# Substitutions in a helical minibinder against a Dendrobium RNase H domain

The surface covered by the binder ran along a helix of the target, an RNase H type-1 domain-containing protein from Dendrobium catenatum, and on into the loop that follows it. Cysteine, methionine, leucine and phenylalanine side chains lay there among charged and polar ones.

Target sequence: MPPFFKLNTDGSVDISFAGFWGIIHDNFGQVIVDYAGPLSPCKILFSELMGLIKSLYICNNRGFIDIEIEVDSLLLIQIIKNVDVFYTQFFYIIRKIRMALSTLNYTIKHIFREGNTCADCMAKLGSRLEEDMEFGIDNLPHILKGLVNLDKIGLPYIRSG

The starting design was a 63-residue minibinder with two helices.

Starting sequence: MSERTRERIEDFIQEKRDAIAALQRRVRQGSKNVPELRRLIMALRDFVAFLESILRRDEERRQ

Predicted complex (target, then binder):
Amino acid sequence: MPPFFKLNTDGSVDISFAGFWGIIHDNFGQVIVDYAGPLSPCKILFSELMGLIKSLYICNNRGFIDIEIEVDSLLLIQIIKNVDVFYTQFFYIIRKIRMALSTLNYTIKHIFREGNTCADCMAKLGSRLEEDMEFGIDNLPHILKGLVNLDKIGLPYIRSG
Amino acid sequence: MSERTRERIEDFIQEKRDAIAALQRRVRQGSKNVPELRRLIMALRDFVAFLESILRRDEERRQ
């Protein structure tokens, strides 16, 4: 059985900033690659779509074919699972996502990140950058554990930041 | 990284340190949610350490 990769990605939007982040790890919890980057001010759905498409390009470039995708957007999942869902304003990026997915063996799951401090922090980090960055692995396994454990425990999060 | 991005990350670190200090005050005041507050403090500390490592690697590249 080839290694199964898990992709966690999301976007964020506030008044002055938009960004995205992603983390890819193997089925043993080892972080393989992590990244974040800025977006021009946009709607939240667009930031989520951008997070996904940038993640899929990394998967293609790295040869990660068997992927479980985890996102905190039910609407994004509807878009991926139902080809009849149509958003005129996002037609082009949705088409790019579907083309990128056509080369992969994937599943997509919804996970709750509401109240997850690590997810909120990662999303805001992306909006603070001036270009896409891949990060080193220092402390990143601790961040990944925070993403998983806090989602399961449902801890309160600090809204401002 | 640019100086502007570096400043934004430094500001972000300070925001999280301020949040940690506020949570530590709640722990000292004997809040009923101490175990939850401590877990949140640890998550924020891990994130601050991550941000600091980003700045440290950037400074090393500049030198």

Nothing was measured in the lab: both the structures and the effects of the substitutions were computed predictions. In each round a script altered the best design so far, called the parent, and the variant was compared with it.

## Round 1: D46Y

D46Y ranked about the same as the parent and was not kept. On binder helix 2, Asp46 had rested against target His142, whereas the larger tyrosine reached target Leu147 and Leu150. Binder Glu36 also met target Pro156 and Ile158, and binder Leu37 met Ile158, but binder Phe12 and Lys16 left target Cys121. These gains and losses may have cancelled out.

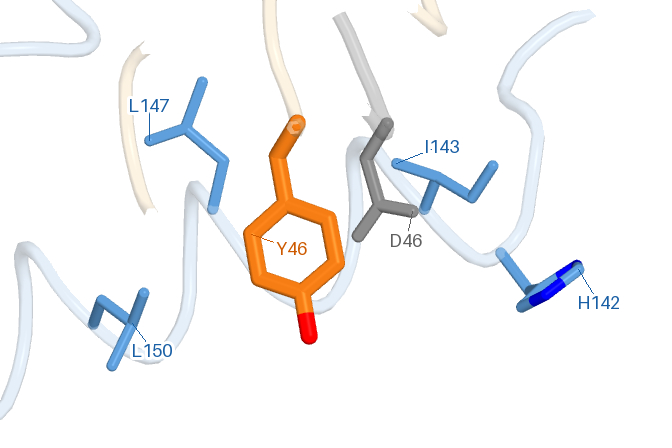
D46Y near target His142, Leu147 and Leu150, with the old side chain gray, the new one orange and target residues blue. The close-ups each come from a single predicted structure, whose polar contacts are dashed; the description keeps to bonds found in a majority of the models.

## Round 2: K16S

K16S was predicted to bind far more weakly, so the parent stayed. Lys16, on binder helix 1, had lain against target Cys121, and with serine the binder could not be placed reliably. Lysine has a long hydrocarbon stem, which probably provided a contact that short, polar serine could not.

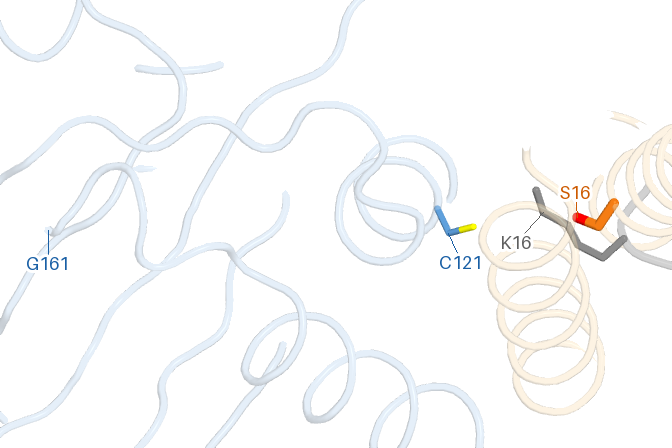
K16S with target Cys121 and Gly161.

## Round 3: F50V and R57K

With F50V and R57K, predicted affinity was much lower, and both were dropped. On binder helix 2, Phe50 had nestled among target Met122, Phe135 and Leu140, while Arg57 only grazed target Gly136 and Asp138. The variant had no dependable binding arrangement. Loss of the ring from a hydrophobic patch seemed the likelier cause, though it was not tested alone.

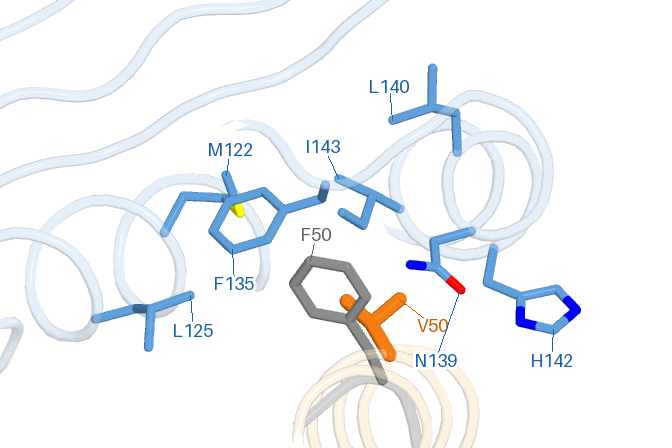
F50V with target Met122, Phe135 and Leu140.

## Round 4: S53G

S53G left predicted affinity essentially unchanged and was not carried forward. Ser53, on binder helix 2, had brushed target Asp138, and glycine made similarly faint contact with target Asn139. Binder Phe12 lost touch with target Cys121. The serine side chain apparently contributed little.

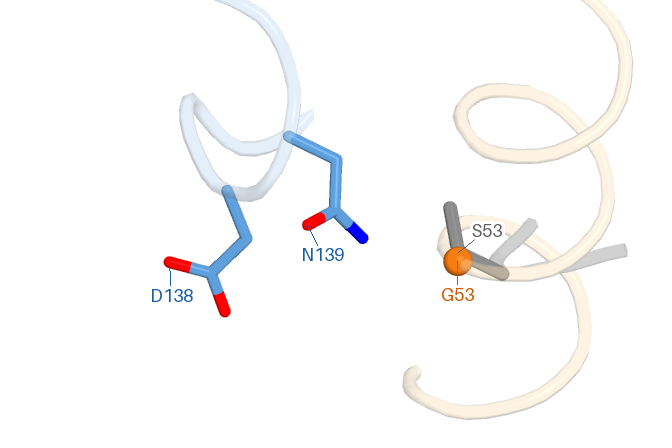
S53G with target Asp138 and Asn139.

## Round 5: E36D, F47L and F50L

The combination of E36D, F47L and F50L ranked far worse and was discarded. Binder Glu36 had no lasting partner, but binder Phe47 had covered target Cys121, Met122 and Ile143, one helical turn from Phe50. The variant's position on the target was uncertain. Leucine is hydrophobic but smaller than phenylalanine and not flat, so the pair may have filled this surface poorly.

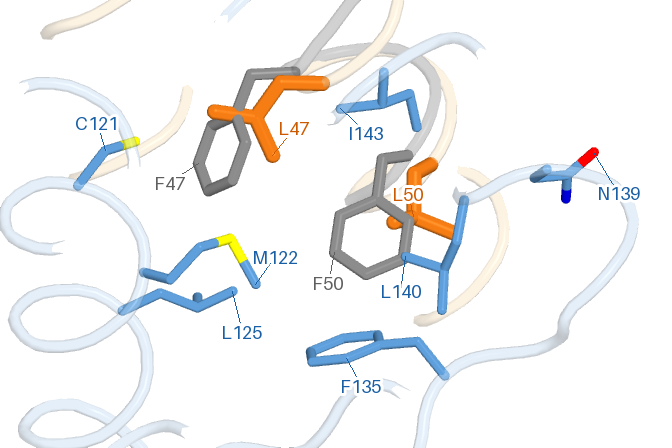
F47L and F50L with target Cys121, Met122, Phe135 and Leu140.

## Round 6: E15Q and F50L

Predicted affinity was far lower with E15Q and F50L, and the parent was retained. Binder Glu15 had formed a salt bridge with target Arg128, which neutral glutamine cannot do, and leucine again replaced the ring beside target Met122, Phe135 and Leu140. No reliable complex emerged. Either substitution could have been responsible, although the result resembled the earlier ones at binder position 50.

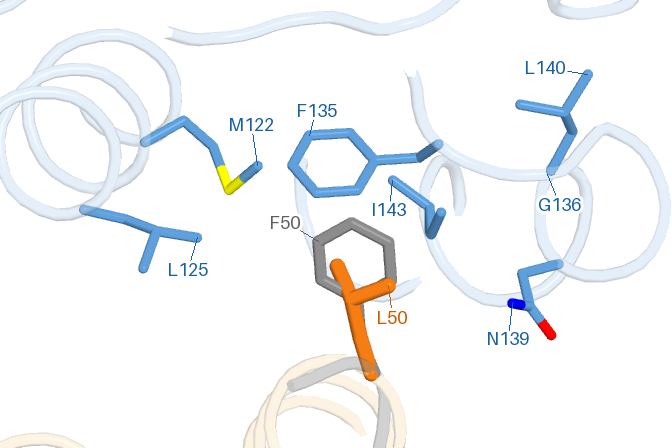
F50L with target Met122, Leu125, Phe135 and Leu140.

## Round 7: E36W and F50H

The variant carrying E36W and F50H was predicted to bind much more weakly and was set aside. It found no well-defined place on the target. Histidine kept a ring at binder position 50, but a smaller, more polar one, presumably ill suited to target Met122, Phe135 and Leu140. Binder Glu36 had no regular contact to lose, though harm from the bulky tryptophan could not be excluded.

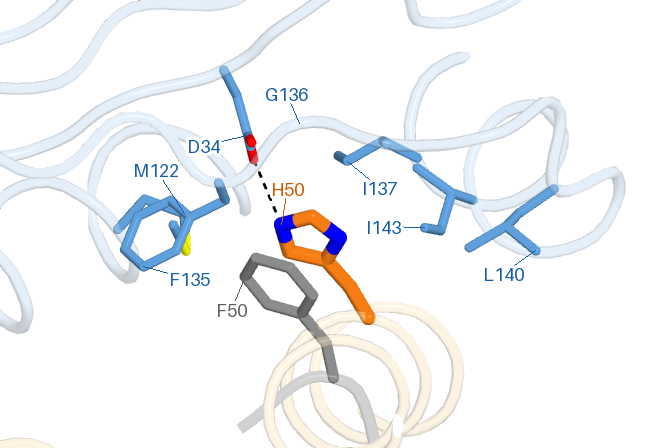
F50H with target Met122, Phe135, Leu140 and Ile143.

## Round 8: A19V and F47L

Together, A19V and F47L ranked much worse, and neither was kept. Ala19, on binder helix 1, had not consistently touched the target, while binder Phe47 had sat against target Cys121, Met122 and Ile143. The new complex was too uncertain to interpret. Suspicion fell on the missing ring, although valine also suits a helix less well than alanine.

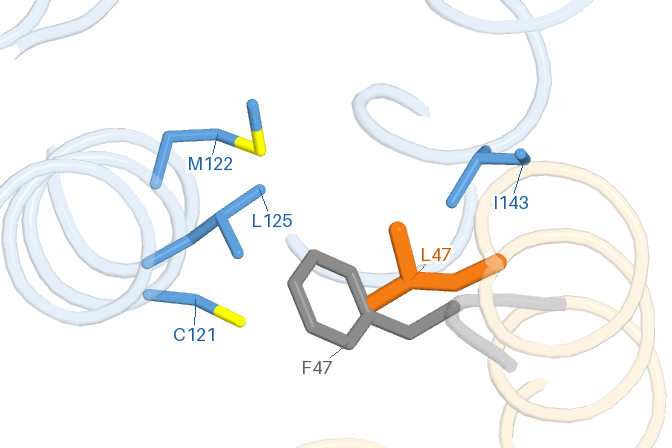
F47L with target Cys121, Met122, Leu125 and Ile143.

## Round 9: F12L

F12L was predicted to bind more tightly, and this variant became the parent. Phe12, on binder helix 1, had spread across target Cys121, Lys124, Leu125 and Arg128. Leucine touched only Leu125, which binder Ile9 now reached as well. The smaller side chain may have let the helix settle more comfortably against the target, suggesting that fit mattered more here than bulk.

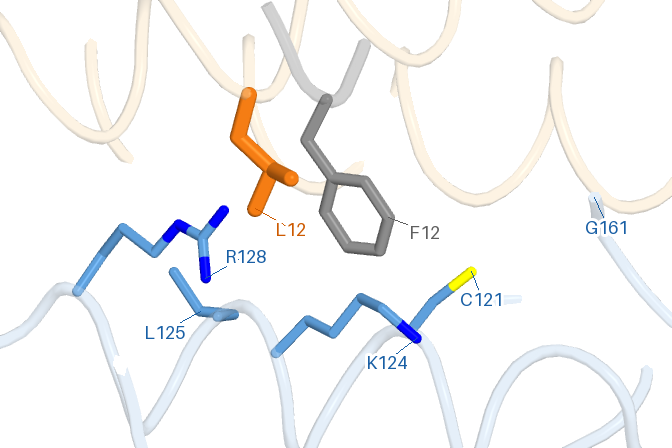
F12L with target Cys121, Lys124, Leu125 and Arg128.

## Round 10: F47H

F47H gave a far lower predicted affinity and was rejected. In the parent, binder Phe47 had pressed against target Cys121 and Met122; with histidine, no trustworthy placement was found. This lone substitution showed that position 47 was sensitive in its own right, probably because those sulfur-containing side chains favor a large, nonpolar partner.

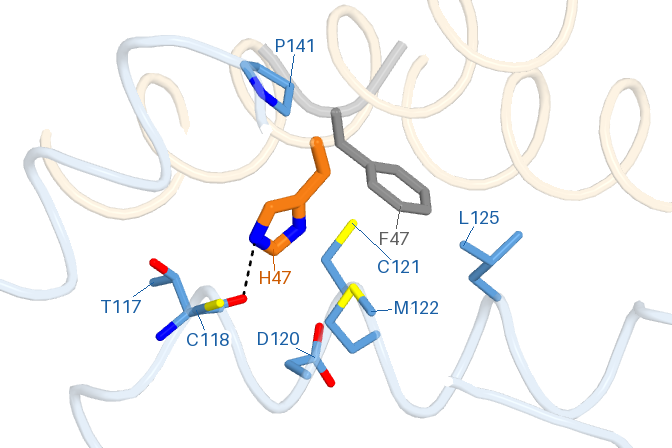
F47H with target Cys118, Cys121, Met122 and Leu125.

## Round 11: L51A and S53Y

With L51A and S53Y, the design ranked far better and became the new parent. On binder helix 2, Ala51 gave up leucine's contact with target Leu125, which binder Phe50 now touched. Tyr53 extended over target Asp138 and Asn139, where serine had met only Asn139.

Elsewhere, the backbone of binder Ser2 gained a hydrogen bond to target Glu130, and binder Leu12 reached target Arg128 as the salt bridge from binder Glu15 disappeared. Tyrosine's broader cover of the loop and the room freed by alanine could both have helped, but their effects were not separated.

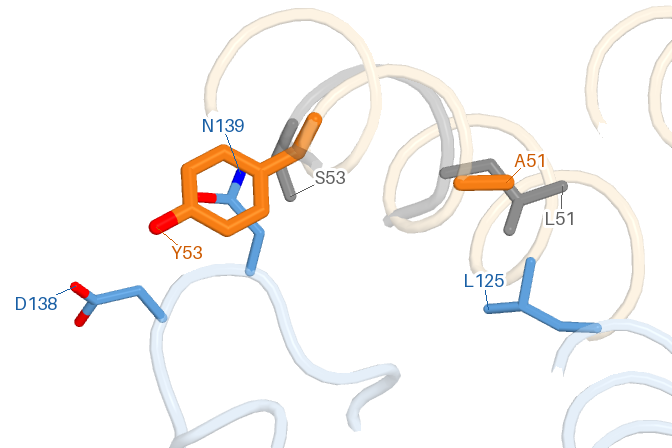
S53Y and L51A with target Leu125, Asp138 and Asn139.

## Round 12: L40E, A43T and D46E

Predicted affinity was higher with L40E, A43T and D46E, and all three passed into the parent. Along binder helix 2, Glu40 kept only a trace of leucine's contact with target Thr117. Thr43 lay against target Thr117 and Cys118, where alanine had scarcely reached Cys118.

Binder Asp46 had touched target Pro141. Glutamate, one carbon longer, also met target His142 and formed hydrogen bonds with its backbone and side chain. That extra reach and the fuller contact of threonine were both plausible sources of the gain.

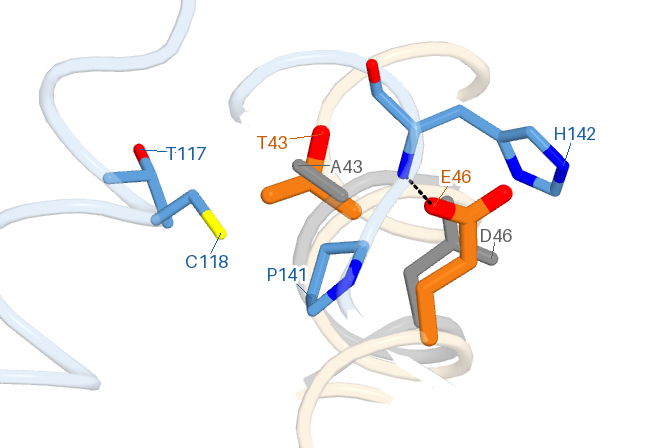
D46E and A43T with target Thr117, Cys118, Pro141 and His142.

## Round 13: E36R and E40K

E36R with E40K ranked level with the parent, which stayed in place. Binder position 36 still had no regular partner, and Lys40 skimmed target Thr117 just as glutamate had. Reversing both charges made little difference, as might be expected at the margin of an interface.

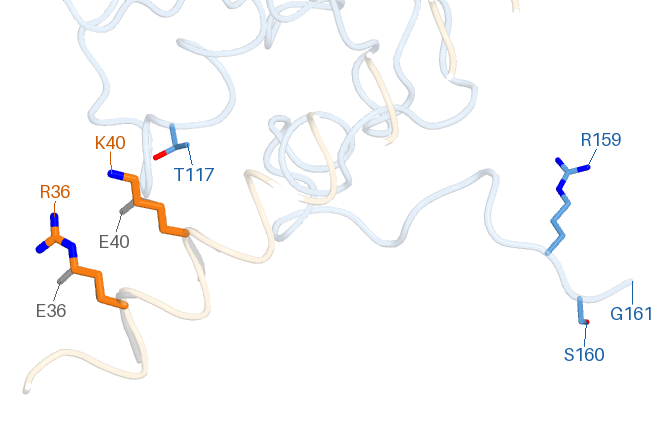
E36R and E40K with target Thr117, Arg159, Ser160 and Gly161.

## Round 14: E40K and Y53G

The variant with E40K and Y53G was predicted to bind far more weakly and was dropped. Binder Tyr53 had covered target Asp138 and Asn139 and, in this parent, hydrogen-bonded to Asp138; glycine kept none of this. Also lost were hydrogen bonds from binder Glu46 to target His142 and from binder Arg57 to the backbone of target Phe135, along with the contact between binder Phe50 and target Asn139. Binder Lys40 again only brushed target Thr117 and had been tolerated in round 13, so removal of the tyrosine was the probable cause.

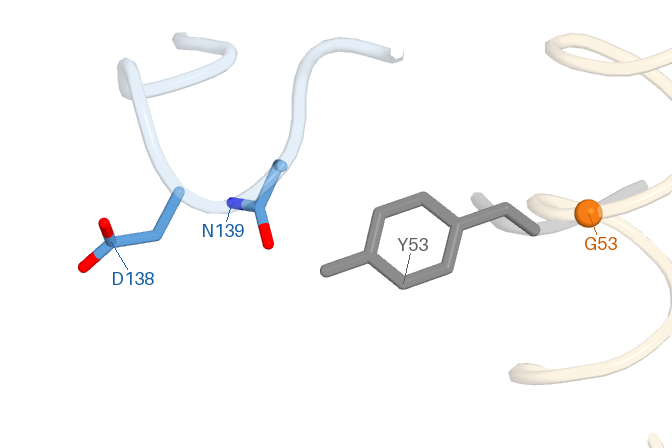
Y53G with target Asp138 and Asn139.

## Round 15: L12Q, T43E and L44R

L12Q, T43E and L44R together made predicted affinity much lower, and none was retained. Binder Leu12 had leaned on target Lys124, Leu125 and Arg128. Binder Thr43 and Leu44 had shared target Thr117, with Thr43 also meeting target Cys118. The variant could not be positioned with confidence. Burying polar or charged groups at these close contacts was probably costly, but no single substitution could be blamed.

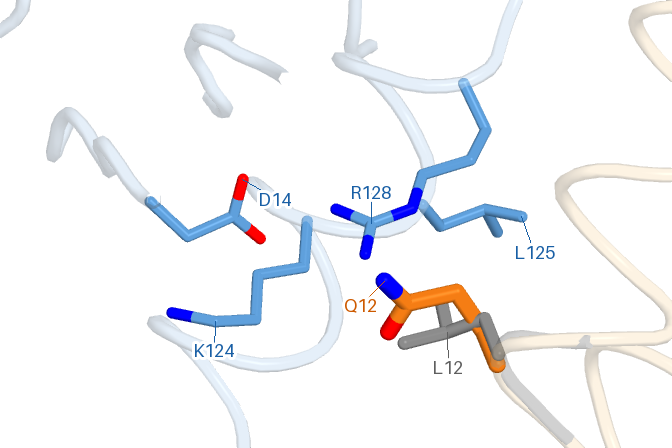
L12Q, with the variant laid onto the earlier design's pose, near target Lys124, Leu125 and Arg128.

## Round 16: E40L, L44F and F47I

The design with E40L, L44F and F47I ranked worse and was not kept. Binder Leu40 regained contact with target Thr117, and binder Phe44 reached target Cys121 as well as Thr117. Binder Ile47 held target Cys121 and Met122 but lost Leu125.

Binder Lys16 also left target Cys121, binder Glu46 no longer rested against target His142, and binder Arg57 lost its hydrogen bond to the backbone of target Phe135. Added hydrophobic bulk nearby apparently did not make up for the ring at position 47, and may itself have disturbed the fit.

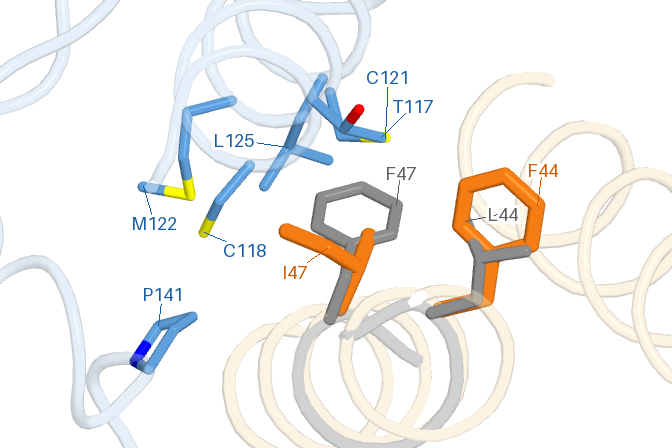
F47I and L44F with target Thr117, Cys121, Met122 and Leu125.

## Round 17: T5S, E15H and E36L

Predicted affinity hardly moved with T5S, E15H and E36L, so the parent remained. Binder Thr5 had touched target Leu129 and Glu130, hydrogen-bonding to the latter. Serine stayed against Glu130 and bonded instead to the backbone of target Arg128, suggesting that either small hydroxyl side chain could serve. Binder His15 lost glutamate's faint contact with Arg128, and binder Leu36 found no lasting partner. Binder Glu46 eased away from target His142 without evident cost.

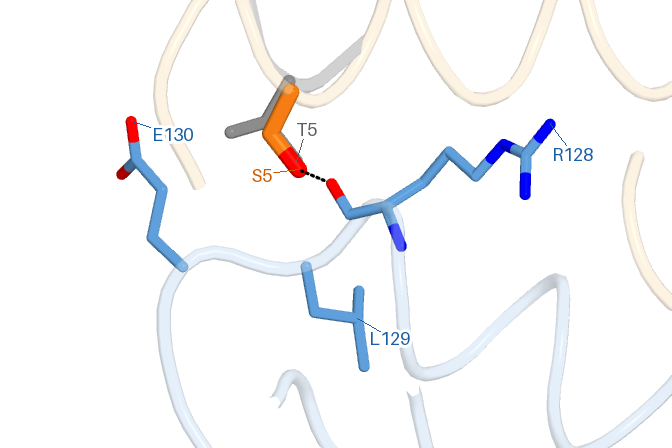
T5S with target Arg128, Leu129 and Glu130.

## Round 18: K16L and E36Q

K16L with E36Q was predicted to bind much more weakly and was discarded. Binder Leu16 still touched target Cys121, and position 36 remained without a regular partner. Binder Glu15 regained its salt bridge with target Arg128 and binder Glu40 met target Thr117, while binder Arg57 lost its hydrogen bond to the backbone of target Phe135. These contacts did not explain so large a drop. Taken with K16S, the result hinted that lysine's charge or full length mattered.

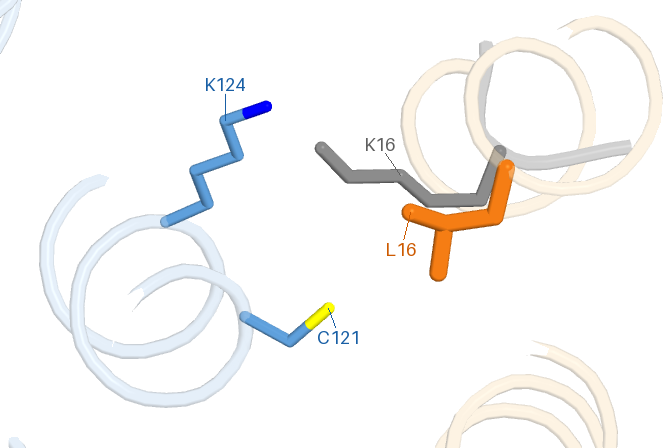
K16L with target Cys121 and Lys124.

## The best design

The design from round 12 was the best overall, carrying F12L, L40E, A43T, D46E, L51A and S53Y. It ranked far better than the start, and its interface was predicted with confidence.

Final sequence: MSERTRERIEDLIQEKRDAIAALQRRVRQGSKNVPELRREIMTLREFVAFAEYILRRDEERRQ

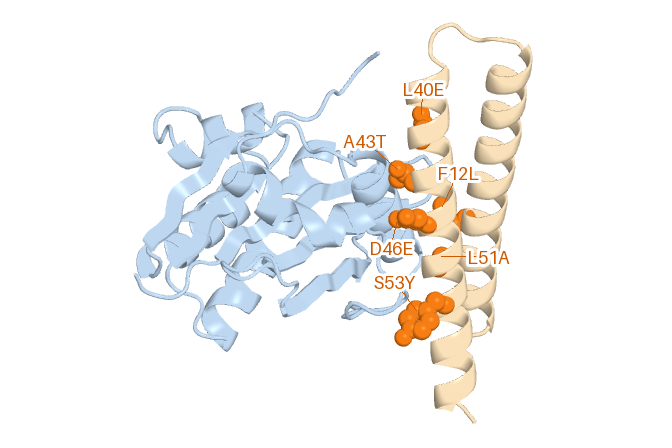
The whole final complex, with the target pale blue, the binder pale orange and side chains that differ from the start as orange spheres.

## What the predictions favored

At the center of the interface, the predictions favored phenylalanine at binder positions 47 and 50, over target Cys121, Met122, Leu125, Phe135 and Leu140. Every variant that replaced either ranked worse, although only position 47 was tested alone. On binder helix 1, leucine was preferred to phenylalanine at position 12, near target Leu125, and lysine was favored at position 16, beside target Cys121.

Around this center, the best design used side chains able both to cover surface and to form hydrogen bonds: binder Tyr53 at target Asp138 and Asn139, binder Glu46 at target His142, and binder Thr5 at target Glu130. Binder Arg57 bonded to the backbone of target Glu134 and Phe135, while binder Thr43 and Leu44 covered target Thr117. A small alanine at binder position 51 accompanied the tyrosine, and positions 15, 36 and 40 appeared more tolerant of change.

The predictions argued against smaller or more polar side chains at binder positions 47 and 50, against replacing Lys16 or stripping away Tyr53, and against putting polar or charged groups at positions 12, 43 and 44 together.